The target is the citrate lyase acyl carrier protein from Synergistales.

Target sequence: MIQKRRGQAGSLESCDALVIVELSDDEKGLLLDLDSPSLLSYEEDMKNAVIDTLSSLGVADALVKVQDRGSLDCTLRARVETAVRRALSTQKNGEMR

Starting binder sequence: MSEKQRVIYRILESSGSDKLYDLLIAFYKKKKGKASEKEFKKRAEKYLKKAQKIVEKNPYSPEQKANVFLVLADLVLDEFGLDLKEFIEFLKQ

Folding the sequences together gives this model.
């Protein structure tokens, strides 16, 4: 089976975040690439949102790229969750919304 | 405000979150019939109540409020294999 271990959710629209998750089997833990106009004030909050969401879904090893456009905490968490679930499903891997 | 946010905002402003719930159920029935309808109803109710609590506790703009409902609706739709873009098109009809 071709390894389709990538999922994507969200958009670059205002108040949203585009999240790409690539699940890893190399046991290097979380690799997070976070691009946000809010980094100076909210970097740790955003990192925690990603970490908490991955932990709740049982994901320990992933590359996560976030392109944030002013997302709320609940928005970021939702996009990470959807991207992870899509990465776990071959039917939704790589889909853009 | 995006097109998706604008569609959601108009429903919330004119009719409230109860109407958005009814529209989610109608869309589910159109796409999936009665299969797992009871489970979808429970999940949709849970997420829309969560969205309502979030917007009640925070001084969010209309765009931010619409986004909260949009993303939680997206979550429940995705859990049941349904597409948000198709739901937005359904709402525009």
């Amino acid at each position: 089976m071709i390894q389709k271990r990538r999922g994507q959710a969200g958009s670059l629209e205002s108040c949203d975040a585009l999240v790409i998750v690539e699940l890893s089997d190399d046991e290097k833990g979380l690799l997070l690439d976070l691009d946000s106009p809010s980094l100076l004030s909210y970097e740790e909050d955003m990192k925690n949102a990603v970490i908490d969401t991955l932990s709740s879904l049982g994901v320990a090893d992933a590359l996560v790229k976030v392109q944030d456009r002013g997302s709320l905490d609940c928005t970021l968490r939702a996009r990470v969750e959807t991207a992870v679930r899509r990465a776990l499903s071959t039917q939704k891997n790589g889909e853009m919304r | 405000m995006s097109e998706k946010q604008r569609v959601i905002y108009r429903i919330l402003e004119s009719s409230g979150s109860d109407k958005l719930y009814d529209l989610l159920i109608a869309f589910y029935k159109k796409k999936k019939g009665k299969a797992s309808e009871k489970e979808f109803k429970k999940r949709a109710e849970k997420y829309l109540k969560k969205a309502q609590k979030i917007v009640e506790k925070n001084p969010y703009s209309p765009e931010q409020k619409a986004n909260v409902f949009l993303v939680l609706a997206d979550l429940v739709l995705d859990e049941f294999g349904l597409d948000l873009k198709e739901f937005i098109e359904f709402l525009k009809q």

All structures and outcomes below are predictions from a structural model, plausible but unverified by experiment.

## Round 1: position 67

I'd call N to S at position 67 a predicted winner for binding the target. In binder helix 4, N67 rests against target C15 and hydrogen-bonds to its backbone and to target T75. S67 only grazes target C15 and L72, so the contacts don't explain the gain. The mutation is kept.

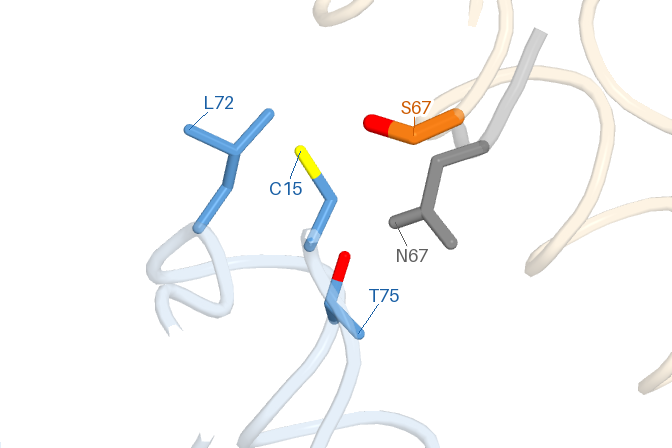
N to S at position 67 with target C15, L72 and T75, showing the old side chain in gray, the new in orange and target residues in blue. Each close-up shows one of several predicted models, with close polar atoms joined by dashes; the text counts only contacts that most of the models share.

## Round 2: position 5

If Q to Y at position 5 were made, binding would probably be greatly improved. In the best design so far, Q5 in helix 1 merely brushes target S14 and C15. Y5 hydrogen-bonds to the S14 backbone and lies against C15, perhaps fitting this edge of the site better. It carries forward.

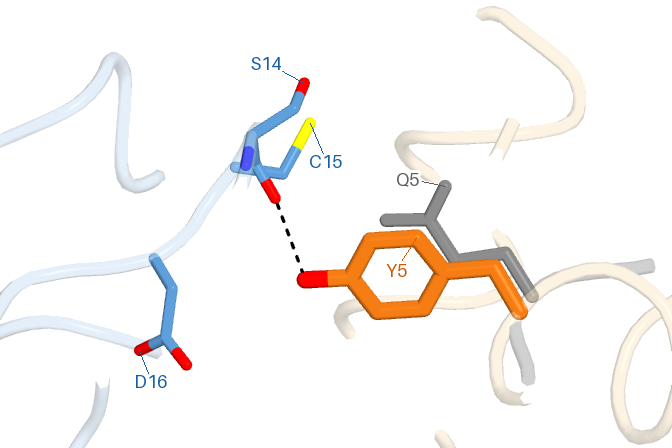
Q to Y at position 5, with target S14, C15 and D16.

## Round 3: position 5

Summary for Y to W at position 5: a large predicted setback. W5 keeps no stable hold on the target. Binder E63 also loses its hydrogen bond to target S14, and binder V71 its packing against target R79, suggesting that the bulkier ring unsettles the wider interface. Y5 stays.

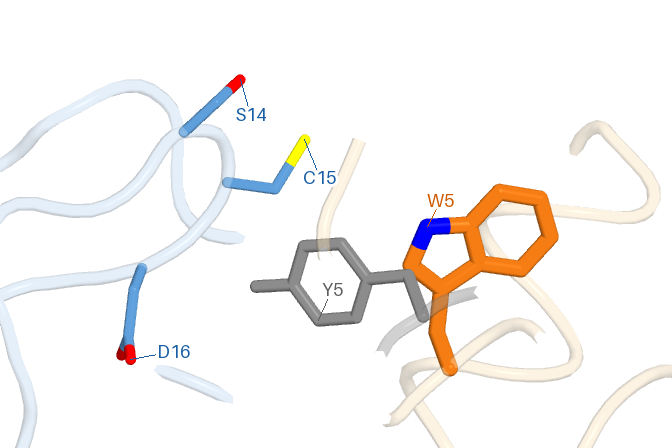
Y to W at position 5, with target S14, C15 and D16.

## Round 4: position 4

I'd call K to N at position 4 neutral for predicted binding. K4 in helix 1 forms a salt bridge with target E13, whereas the shorter, uncharged N4 makes no lasting contact. That bridge appears to contribute little. The mutation is not kept.

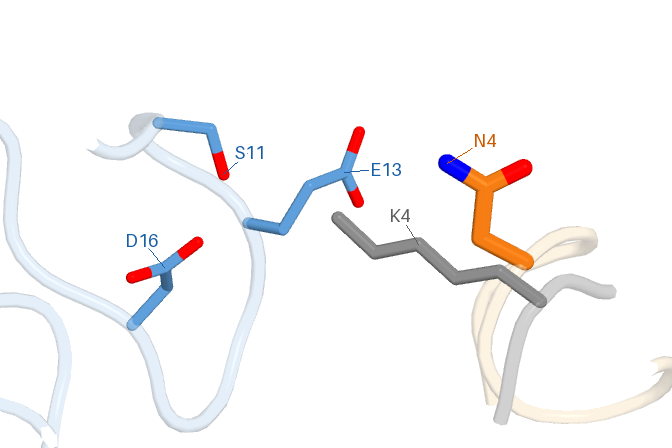
K to N at position 4, with target S11, E13 and D16.

## Round 5: positions 60 and 70

If Y to A at position 60 and L to A at position 70 were made, binding would probably be compromised. Binder loop residue Y60 covers target L72, and L70 in helix 4 skims target R79; neither alanine holds a contact. Lost hydrophobic packing is a plausible cause, though the mutations aren't separated. Both are dropped.

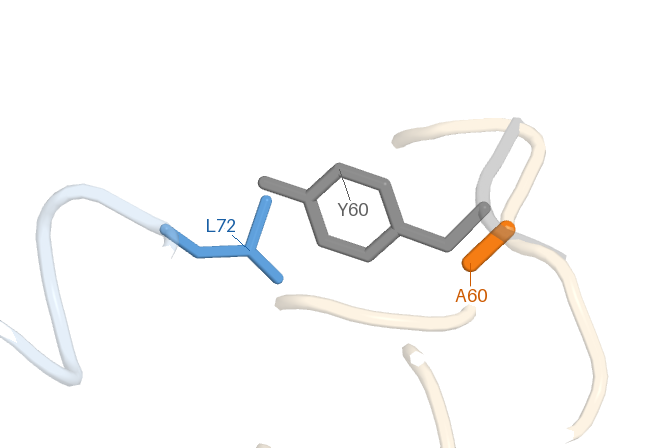
Y to A at position 60, with target L72.

## Round 6: positions 4 and 67

Summary for K to E at position 4 and S to R at position 67: a large predicted setback. The variant cannot be placed reliably on the target, so its contacts are unknown. Beforehand, K4 pairs with target E13, and S67 lightly touches target C15, L72 and T75. Charge repulsion at 4 or crowding at 67 could be responsible. Neither mutation is kept.

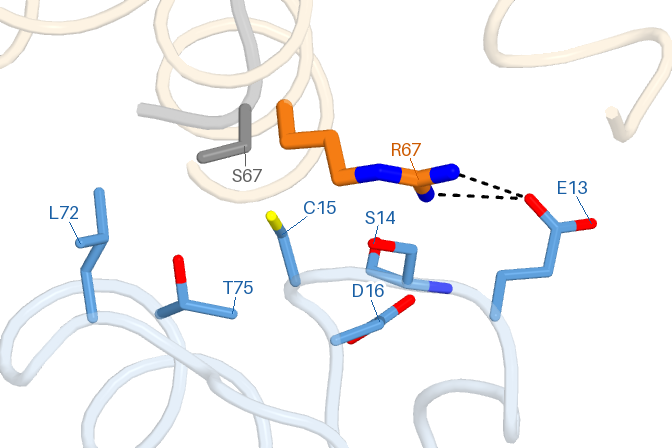
S to R at position 67, with target E13, S14, C15, D16, L72 and T75.

## Round 7: position 74

I'd call D to E at position 74 neutral for modelled binding. Either acid reaches from helix 4 to form a salt bridge with target R79, so the extra length seems to add nothing. D74 stays.

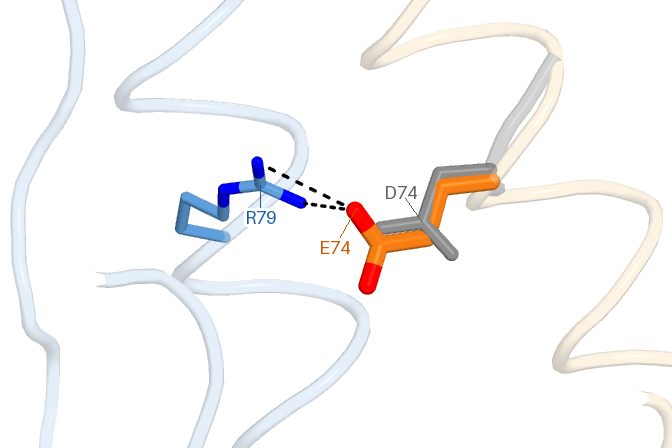
D to E at position 74, with target R79.

## Round 8: positions 23, 57 and 79

If L to K at position 23, K to S at position 57 and E to Q at position 79 were made, binding would probably be improved. Positions 23 (helix 2) and 57 (helix 3) have no persistent target contact before or after. E79 in helix 4 also has none, but Q79 gains a backbone hydrogen bond with target R97, while binder L75 leaves target A78.

E79 sits near target E81 in the starting design, so removing its charge may ease repulsion, although no mutation can be credited alone. All three carry forward.

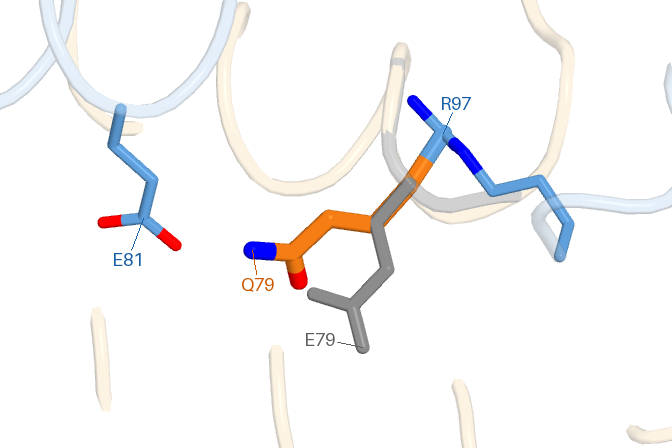
E to Q at position 79, with target E81 and R97.

## Round 9: positions 2 and 64

Summary for S to R at position 2 and Q to S at position 64: a large computed setback. At the binder's N-terminus, R2 replaces a hydrogen bond to target E13 with a salt bridge and bonds to the target S14 backbone. However, binder Y5 loses its grip on target S14 and C15, and binder E63 its bond to S14. In helix 4, S64 retains little of Q64's packing against target L72. Competition for S14 or the lost packing may outweigh the new bridge. Both mutations are dropped.

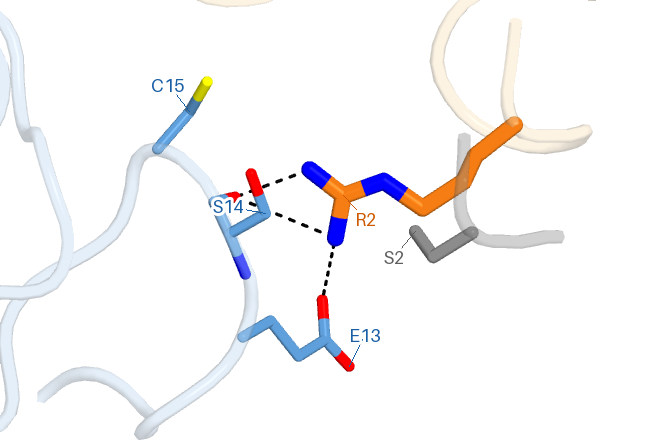
S to R at position 2, with target E13, S14 and C15.

## Round 10: positions 41 and 71

I'd call K to E at position 41 with V to A at position 71 a predicted winner for binding. Position 41, in helix 3, stays off the interface. A71 in helix 4 nestles against target T75 and R79, as V71 does. Binder S67 now packs against target C15 and hydrogen-bonds to its backbone and to T75, while binder Y5 loses its C15 packing. The smaller alanine may let the helix settle closer, though it isn't tested alone. Both mutations are kept.

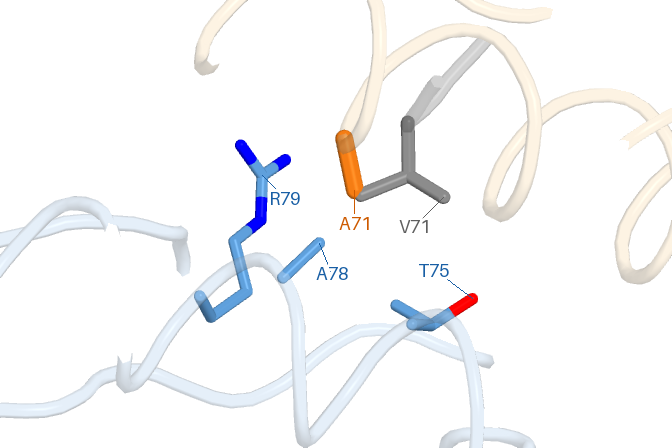
V to A at position 71, with target T75, A78 and R79.

## Round 11: positions 63, 71 and 79

If E to Q at position 63, A to T at position 71 and Q to E at position 79 were made, binding would probably be severely compromised. Each of these helix 4 positions keeps its packing and adds a polar contact: Q63 with the target S14 backbone, T71 with target T75, and E79 in a salt bridge with target R85.

Yet packing disappears between binder Q64 and target L72, binder S67 and target C15, and binder L72 and target A78. Close fit may matter more than the added bonds. None of the mutations is kept.

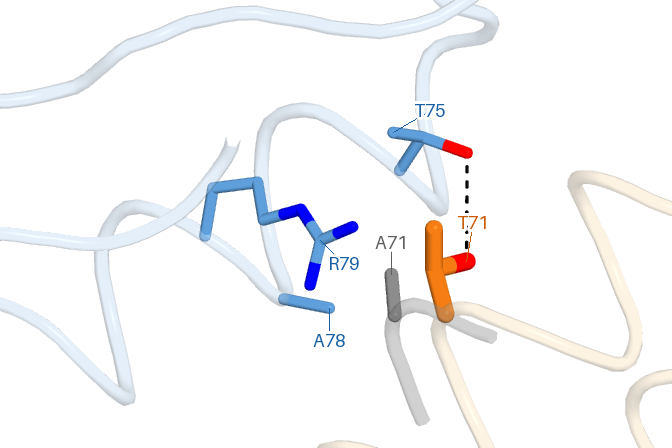
A to T at position 71, with target T75, A78 and R79.

## Round 12: positions 5 and 78

Summary for Y to F at position 5 and D to S at position 78: a neutral change in the predictions. Lacking the hydroxyl, F5 gives up the bond to the target S14 backbone and leans on target E13 and D16. In helix 4, S78 loses D78's salt bridge with target R86 and most of its packing against target T82 and R86. These contacts may be dispensable, or offset by the new ones. Y5 and D78 stay.

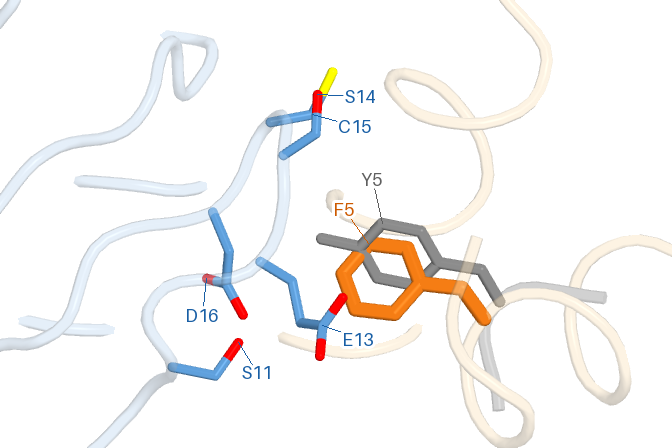
Y to F at position 5, with target S11, E13, S14, C15 and D16.

## Round 13: position 74

I'd call D to E at position 74 neutral for expected binding here too. In the best design so far, D74 bridges to both target R79 and R86, and E74 does the same. These flexible arginines seem to accommodate either length. D74 is retained.

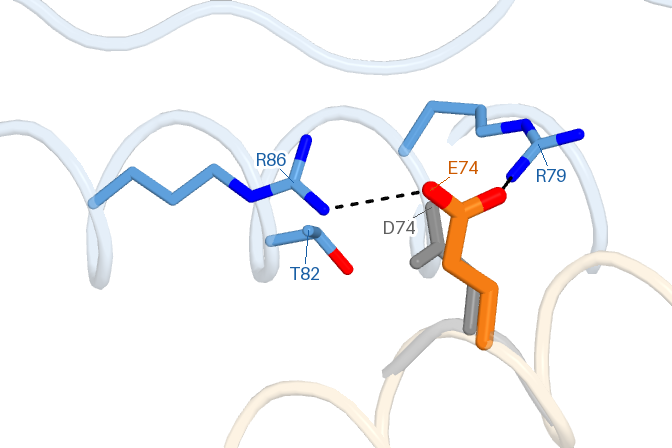
D to E at position 74, with target R79, T82 and R86.

## Round 14: positions 71, 72 and 75

If A to L at position 71, L to N at position 72 and L to E at position 75 were made, binding would probably be badly compromised. L71 extends its packing to target C74 and A78, but binder N72 loses the leucine's hold on those same residues. E75 gives up packing against target E81 and T82, only grazing A78 and T82.

Binder S67 also loses its hydrogen bonds and binder V68 its contact with target C74, although binder Y5 regains target C15. Bulk at 71 and a less hydrophobic helix 4 could both contribute. All three mutations are dropped.

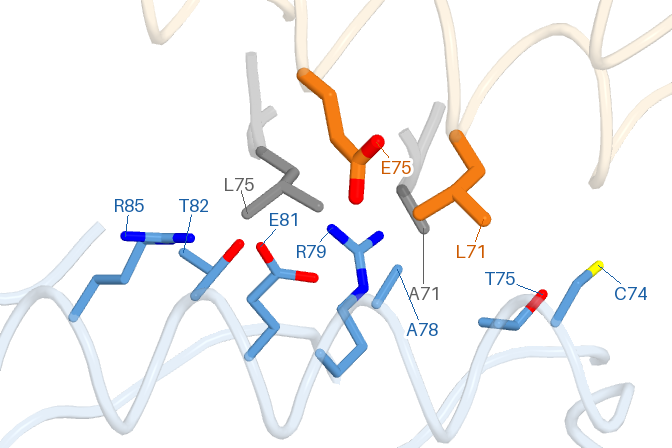
A to L at position 71 and L to E at position 75, with target C74, T75, A78, R79, E81, T82 and R85.

## Round 15: positions 4, 68 and 71

Summary for K to A at position 4, V to Y at position 68 and A to F at position 71: a large predicted setback. No dependable bound arrangement emerges. Beforehand, K4 only brushes target S11, whereas V68 sits against target L72 and C74, and A71 against target T75 and R79. I suspect that the aromatic rings crowd this face of helix 4. Nothing carries forward.

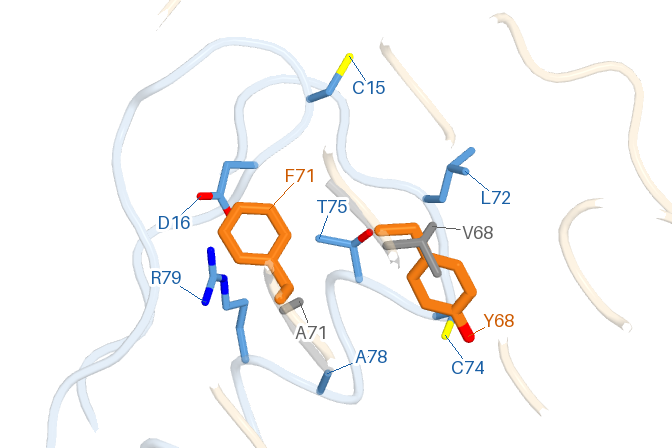
V to Y at position 68 and A to F at position 71, overlaid on the earlier design's pose, with target L72, C74, T75, A78 and R79.

## Round 16: position 67

I'd call S to D at position 67 a heavy loser for predicted binding. D67 keeps the packing against target C15 and the bond to target T75, and adds a salt bridge with target R79. However, it loses the C15 backbone bond and presses its negative charge against target D16, a likely penalty. Binder Y5 also shifts from target S14 to E13 and D16. S67 stays.

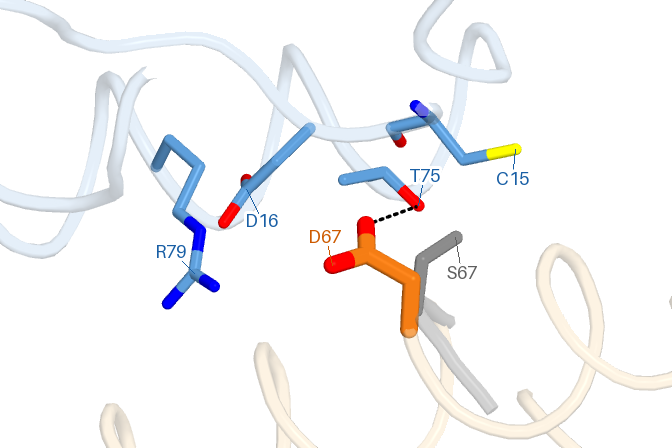
S to D at position 67, with target C15, D16, T75 and R79.

## Round 17: position 5

If Y to V at position 5 were made, binding would probably be about unchanged. V5 loses the bond to target S14 and finds no stable replacement. Binder S67 loses its hydrogen bonds, while binder S2 gains packing against target E13. The contacts don't explain why this costs so little. Y5 is retained.

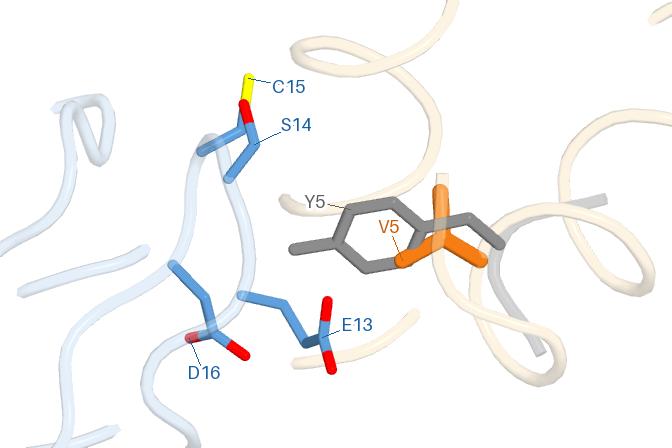
Y to V at position 5, with target E13, S14, C15 and D16.

## The resulting design

The best design overall combines the mutations from rounds 1, 2, 8 and 10, and is predicted to bind far better than the starting design.

Final binder sequence: MSEKYRVIYRILESSGSDKLYDKLIAFYKKKKGKASEKEFEKRAEKYLKKAQKIVESNPYSPEQKASVFLALADLVLDQFGLDLKEFIEFLKQ

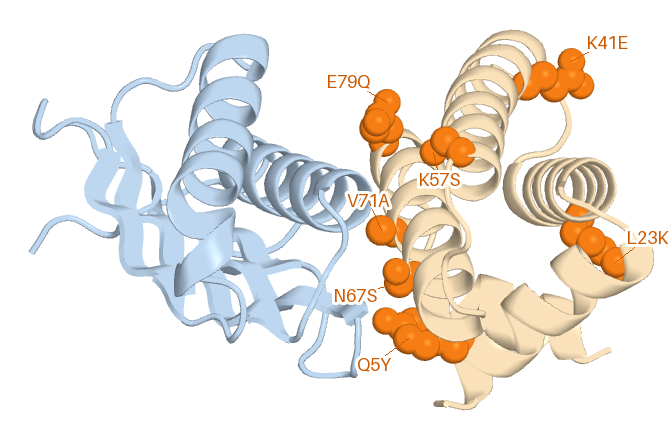
The final complex, with the target in pale blue, the binder in pale orange and side chains that differ from the start as orange spheres.

## What this target wants

The predictions favor an interface carried by binder helix 4, with small, uncharged side chains at its centre: serine at 67 against target C15 and T75, and alanine at 71 against target T75 and R79. Around them, they favor preserving the packing of binder I54, Y60, Q64, V68, L72 and L75 over target L72, C74, A78, E81 and T82, though this evidence comes largely from combined mutations. Either acid at binder position 74 suits target R79 and R86, and the best design has neutral Q79 beside target R85.

At binder position 5, near target S14, tyrosine is strongly favored over glutamine and tryptophan. Its hydrogen bond appears dispensable in later designs, where valine does about as well, as does phenylalanine alongside S78.

The predictions argue against tryptophan at 5 and aspartate at 67 and, less directly, against arginine at 67, added bulk at 68 or 71, and polar replacements for the binder's interface leucines. They do not reward a new salt bridge or hydrogen bond that comes at the expense of the surrounding fit.